User: A proline sits where a loop turns into a helix in this site on the tryptophan synthase alpha chain from Ignavibacteriota. How does a nanobody fit around it?

Target sequence: MSYISNYIDTLNKNNRKALSIFLTAGFPNKTNFVDLAKSVLDSGADMIELGIPFSDPLADGPIIQATSKLALDAGVTSKDVLGYAEQISEHSNKPIVLMGYANPIKKYGIENFLRDAANAGAKGLIVPDVPLEEYDSFFNNEIVSQSERSQGLDVILLTTPTSSEERIKQIDKKSSGFVYCVSITGTTGVKDSFDDSTTDNLKRTYSLIQKNKMLIGFGISKPEDVKRFAPFCDGVIVGSRVMKSLLNGEERKETLKIIEQLSEACEL

Starting nanobody: EVQLVESGGGLVQAGGSLRLFCAASGFTVSDNFIAWLRQAPGKRREWVALIAIGGRTYYADSVKDRFTISRDNAKNTVSLQMNSLKPEDTAIYFCARLDVDEPPLWGQGTQVTVSS

Advisor: That proline is the target's P62, and the nanobody's L98 and P104, both in CDR3, rest against it. CDR1 and CDR2 meet a helix bearing the target's K244, L247 and N248, while the framework's W47 lies on the target's A66 and K69. Numbering is sequential along each chain, not by an antibody scheme. All the structures and binding outcomes here are computed, and none is measured.

User: Taking the starting nanobody as the incumbent, what does D to T at position 101 do?

Advisor: The mutant is predicted to bind more weakly. In CDR3, D101 hydrogen-bonds to the target's S221, and shorter, uncharged threonine may be a poor substitute. The mutant has no reliable modelled placement, however, so its contacts are unknown.

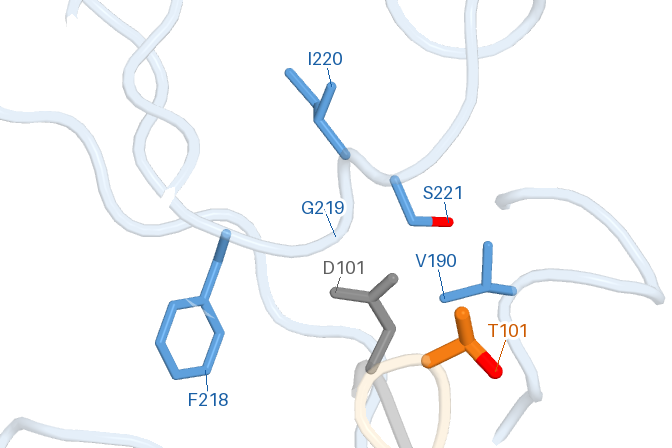
D to T at position 101, overlaid on the earlier pose, with the old side chain gray, the new one orange and target residues including G219 and S221 blue. Dashes in these pictures mark polar contacts in a single prediction; the text goes by what most predictions agree on, which may be fewer bonds.

User: What about R to S at position 56 together with D to Q at position 99?

Advisor: The pair is predicted to impair binding. R56 in CDR2 only grazes the target's L247 and G249, as D99 in CDR3 does its P62 and I63. Such light contacts do not explain the loss, and the mutant's pose is uncertain. Neither mutation can be blamed individually.

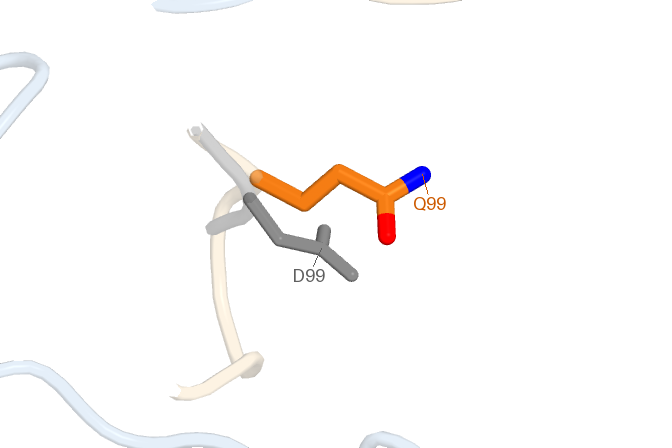
D to Q at position 99, with no target residue near enough to draw.

User: And V to D at position 100?

Advisor: This mutant is predicted to bind far more tightly and becomes the incumbent. Valine in CDR3 lies against the target's S240, R241 and K244. Aspartate instead nestles against G61, P62, I63 and S240, hydrogen-bonding to S240 and the backbone of I63 and I64. The first turn of a helix exposes backbone NH groups, which probably makes a carboxylate welcome here. The nanobody's D99 also gains a salt bridge to the target's K244, while D101 loses its bond to S221.

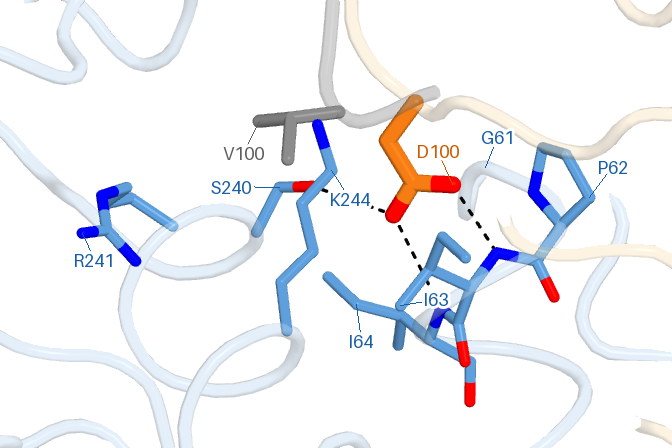
V to D at position 100, with the target's G61 to I64, S240, R241 and K244.

User: How does D to S at position 100 compare?

Advisor: Serine is predicted to bind much worse. It still touches the target's S240 but makes none of aspartate's hydrogen bonds. The nanobody also loses D99's salt bridge and W47's contact with the target's A66. A small polar group apparently cannot replace the carboxylate's reach and charge.

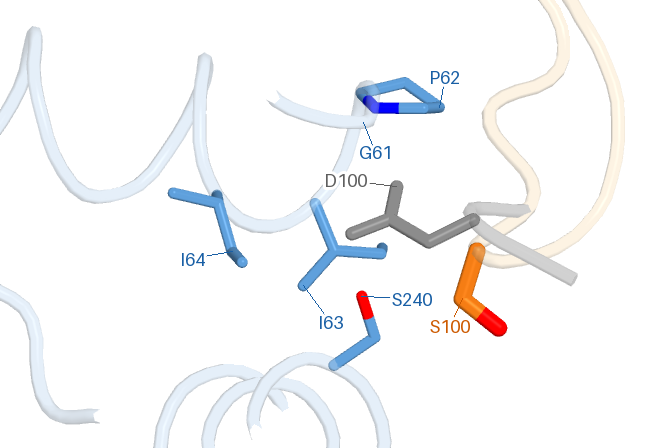
D to S at position 100, with the target's G61 to I64 and S240.

User: What happens with F to S at position 33?

Advisor: Binding is predicted to be far weaker. F33 in CDR1 rests against the target's I63, K244, L247 and N248, spanning two helices. No dependable pose emerges for serine, but it plausibly leaves that space unfilled.

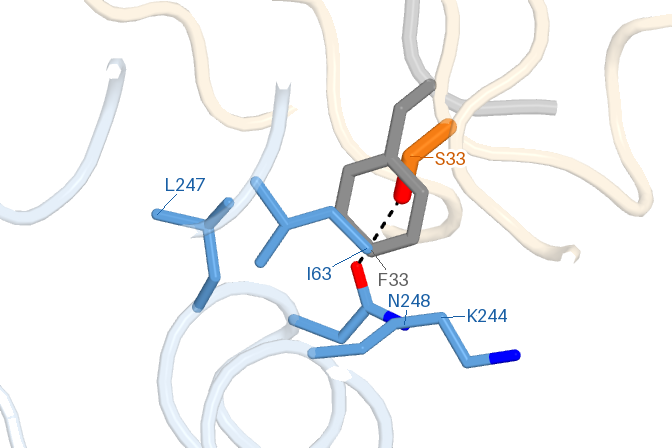
F to S at position 33, with the target's I63, K244, L247 and N248.

User: And D to L at position 100?

Advisor: Leucine is predicted to impair binding severely. It touches the target's I63, S240 and K244, but its side chain cannot hydrogen-bond. Since it is roughly aspartate's shape, the loss points to chemistry more than fit.

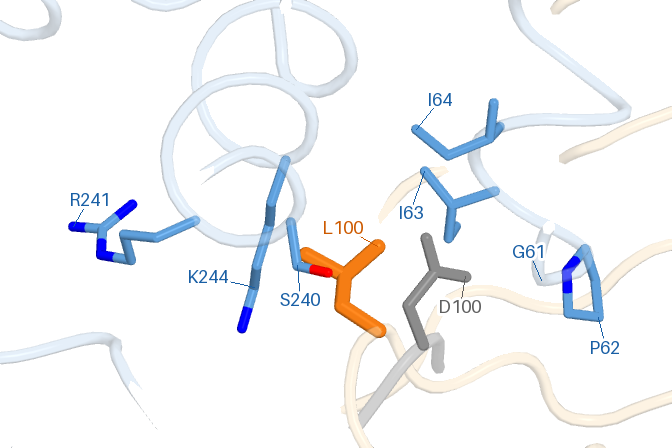
D to L at position 100, with the target's G61 to I64, S240, R241 and K244.

User: What about D to Y at position 100?

Advisor: This mutant is predicted to bind far worse, and it has no trustworthy pose. A bulky, neutral ring is presumably ill suited to aspartate's place between the target's I63 and S240.

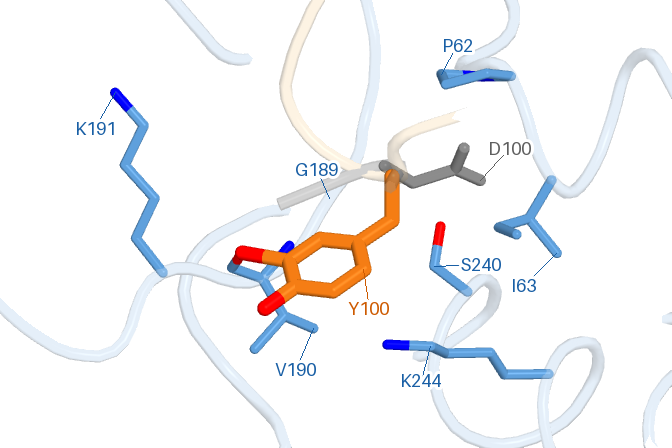
D to Y at position 100, with target residues including P62, I63, K191 and S240.

User: What does P to A at position 104 do?

Advisor: It is predicted to improve binding, and the mutant takes over as incumbent. Proline in CDR3 lies on the target's P62, whereas alanine makes a backbone-to-backbone hydrogen bond with its K191. Alanine has the backbone NH that proline lacks and allows more flexibility, either of which may help.

The whole nanobody also shifts. Its A35 and W47 now meet the target's P62, and W47 trades K69 and L70 for Q65, while the nanobody's R44 stops packing against the target's D56. The gain may belong to this new seating as a whole.

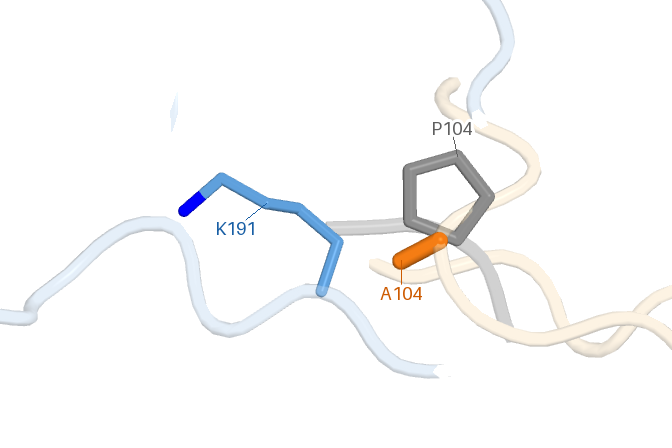
P to A at position 104, with the old binder overlaid on the new pose beside the target's K191.

User: And Y to F at position 59?

Advisor: Predicted binding is essentially unchanged, so the incumbent stays. Either ring at this CDR2 position just brushes the target's K69, suggesting that the hydroxyl contributes little.

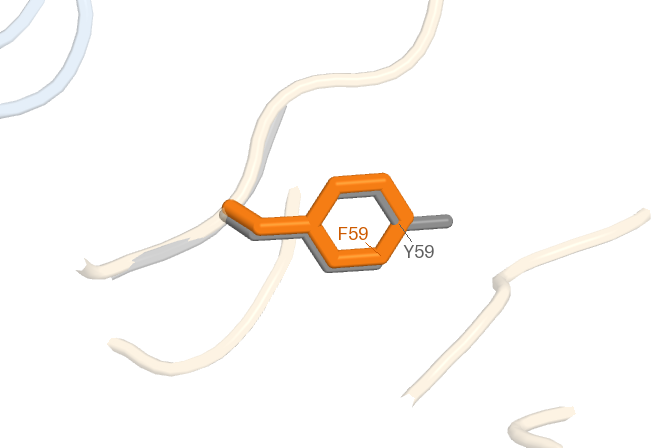
Y to F at position 59, with no target residue close enough to show.

User: How about F to E at position 33?

Advisor: Glutamate is predicted to bind much more weakly. It gains a salt bridge to the target's K244 and a hydrogen bond to N248, but drops the ring's packing on L247 and N248. The nanobody's G54 also loses its backbone bond to N248. The new polar contacts seem not to repay the loss of a broad nonpolar surface.

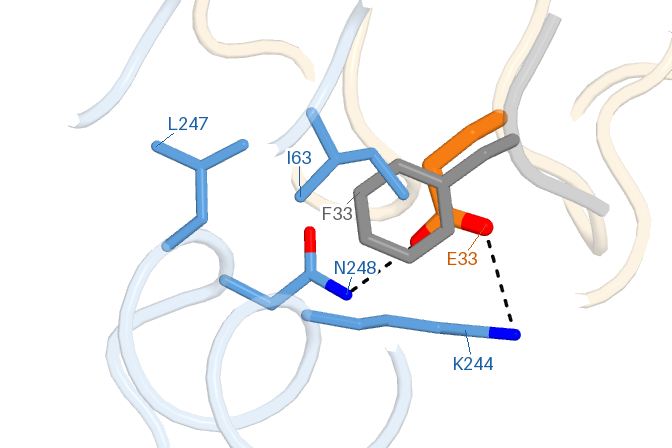
F to E at position 33, with the target's I63, K244, L247 and N248.

User: And F to L at position 33?

Advisor: Leucine, too, is predicted to bind far worse. It keeps the target's I63, K244 and L247 but not N248. The pose shifts, taking the nanobody's A35 and W47 off the target's P62 and returning W47 to K69 and L70. With serine and glutamate also faring badly, the ring's size and flatness probably matter beyond simple hydrophobicity.

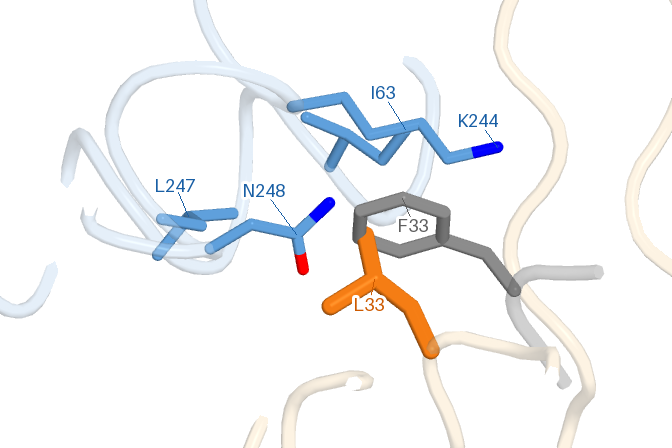
F to L at position 33, with the target's I63, K244, L247 and N248.

User: What does D to V at position 100 do in this incumbent?

Advisor: Restoring valine is predicted to impair binding sharply. In the current pose, aspartate hydrogen-bonds to the target's S240, while valine only packs against S221, S240, R241 and K244. The nanobody moves, with F33 leaving the target's I63 and both A35 and W47 leaving P62. Every alternative tried here lacks the carboxylate, which seems to help anchor CDR3.

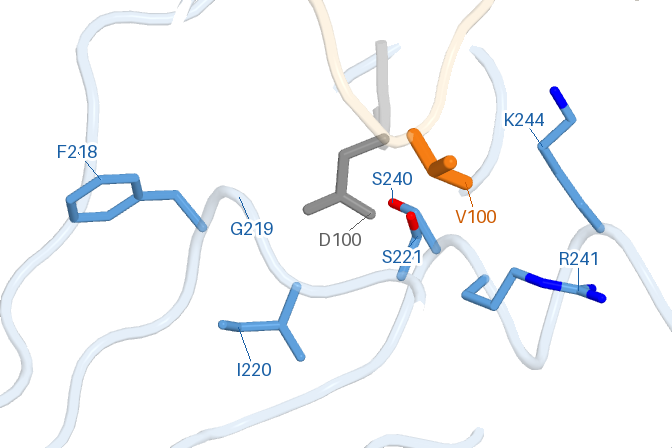
D to V at position 100, with target residues including S221, S240, R241 and K244.

User: What about E to D at position 102?

Advisor: The mutant is predicted to bind about as well as the incumbent, which remains in place. Glutamate in CDR3 hydrogen-bonds to the target's S183, and the shorter aspartate rests on T185 instead. That bond appears dispensable.

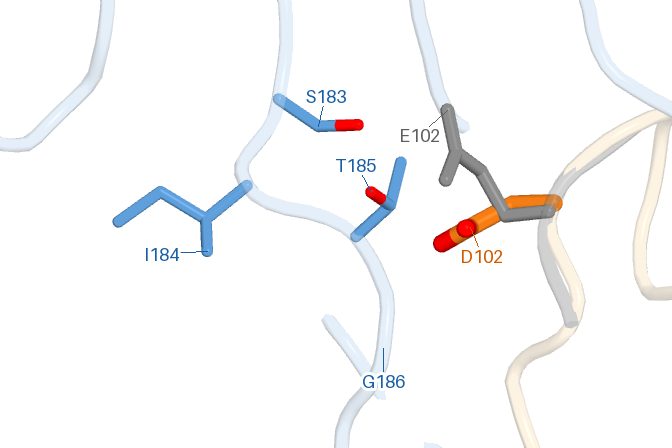
E to D at position 102, with the target's S183 to G186.

User: And E to Y at position 102?

Advisor: Predicted binding again holds level, and the mutation is not kept. Tyrosine only skims the target's S183 and F218. The nanobody's L98 and D99 gain backbone hydrogen bonds to the target's K244, and D101 exchanges P62 for I64. Position 102 seems not to need a negative charge.

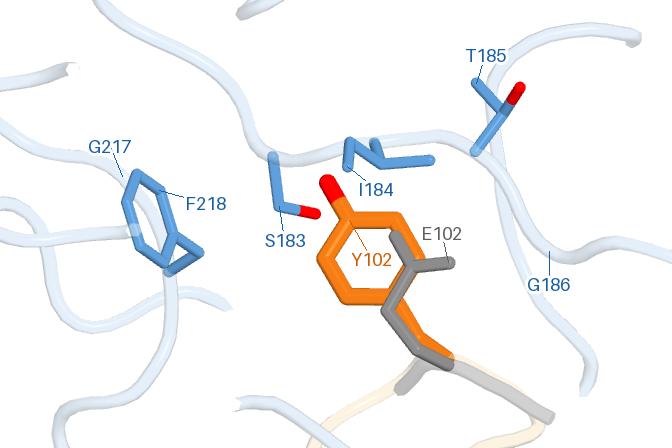
E to Y at position 102, with the target's S183 to G186, G217 and F218.

User: What happens with P to Y at position 103?

Advisor: The mutant is predicted to bind far more weakly. Proline in CDR3 hardly reaches the target's G186, whereas tyrosine lies on its P62. The pose shifts, so the nanobody's A35 and W47 lose P62 and F33 loses I63. Tyrosine may compete for that surface, or the loop may depend on proline's stiffness.

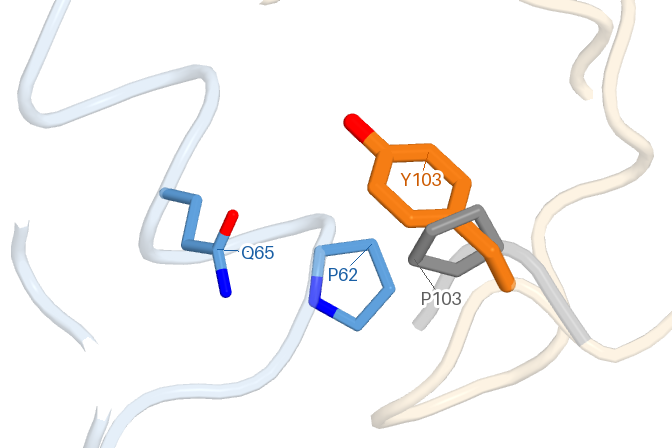
P to Y at position 103, with the old binder overlaid on the new pose beside the target's P62 and Q65.

User: And G to S at position 54 together with E to K at position 102?

Advisor: Together they are predicted to bind better, making this mutant the incumbent. In CDR2, serine keeps glycine's backbone bond to the target's N248 and adds packing and hydrogen bonds to that residue's side chain and backbone. Lysine gives up glutamate's bond to the target's S183 for one to the backbone of A59.

The nanobody's L98 and D99 gain backbone bonds to the target's K244, though these also appear with tyrosine at 102 without a net benefit. D101 leaves the target's P62 and approaches the like-charged D60. Neither mutation is tried alone, so the credit cannot be divided.

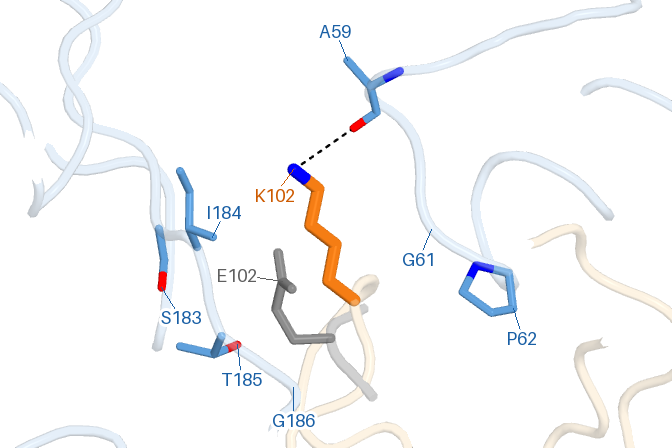
E to K at position 102, with the target's A59, G61, P62 and S183 to G186.

User: What about A to R at position 52?

Advisor: Arginine is predicted to bind much worse. Alanine in CDR2 sits against the target's N248, where a long, charged side chain probably has too little room. That remains an inference, because the mutant's placement is unresolved.

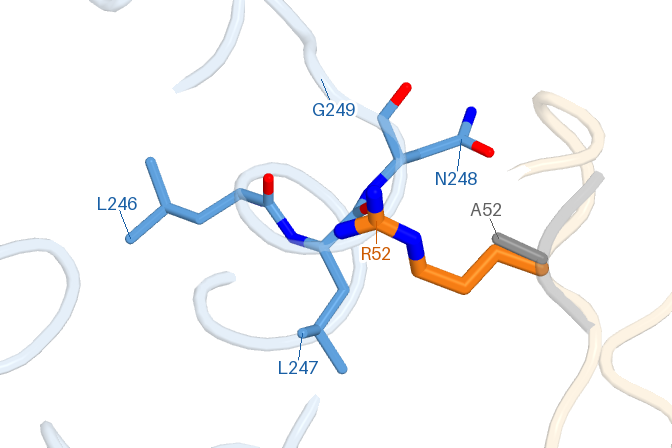
A to R at position 52, overlaid on the earlier pose beside the target's L246 to G249.

User: Which design comes out best, and what does this target want from a binder?

Advisor: The best carries G to S at position 54, V to D at position 100, E to K at position 102 and P to A at position 104. It is predicted to bind far more tightly than the starting nanobody, with a confidently modelled interface.

Final nanobody: EVQLVESGGGLVQAGGSLRLFCAASGFTVSDNFIAWLRQAPGKRREWVALIAISGRTYYADSVKDRFTISRDNAKNTVSLQMNSLKPEDTAIYFCARLDDDKPALWGQGTQVTVSS

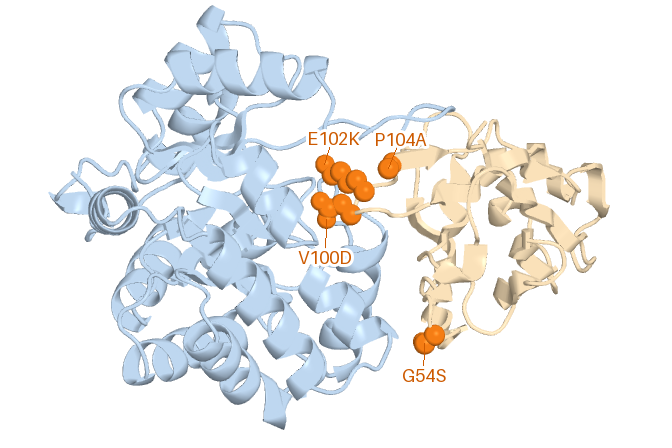
The final complex, with the target pale blue, the nanobody pale orange and side chains that differ from the start as orange spheres.

The predictions most clearly favor aspartate at nanobody position 100 and phenylalanine at 33. In the final model, D100 bonds to the target's S240 and the backbone of G219, while D101 has taken over the backbone of G61, I63 and I64. F33 covers the target's I63, K244, L247 and N248.

Around these, the predictions favor small residues beside the target's N248, alanine at 52 and serine at 54, the latter supported only in combination with lysine at 102. They also favor proline at 103 and alanine at 104, with the nanobody's A35 and W47 seated on the target's P62. Position 102 tolerates varied side chains, and 59 accepts tyrosine or phenylalanine.

They argue against neutral side chains at 100, smaller or polar ones at 33, and bulky ones at 52 or 103, even when the replacement brings new contacts of its own.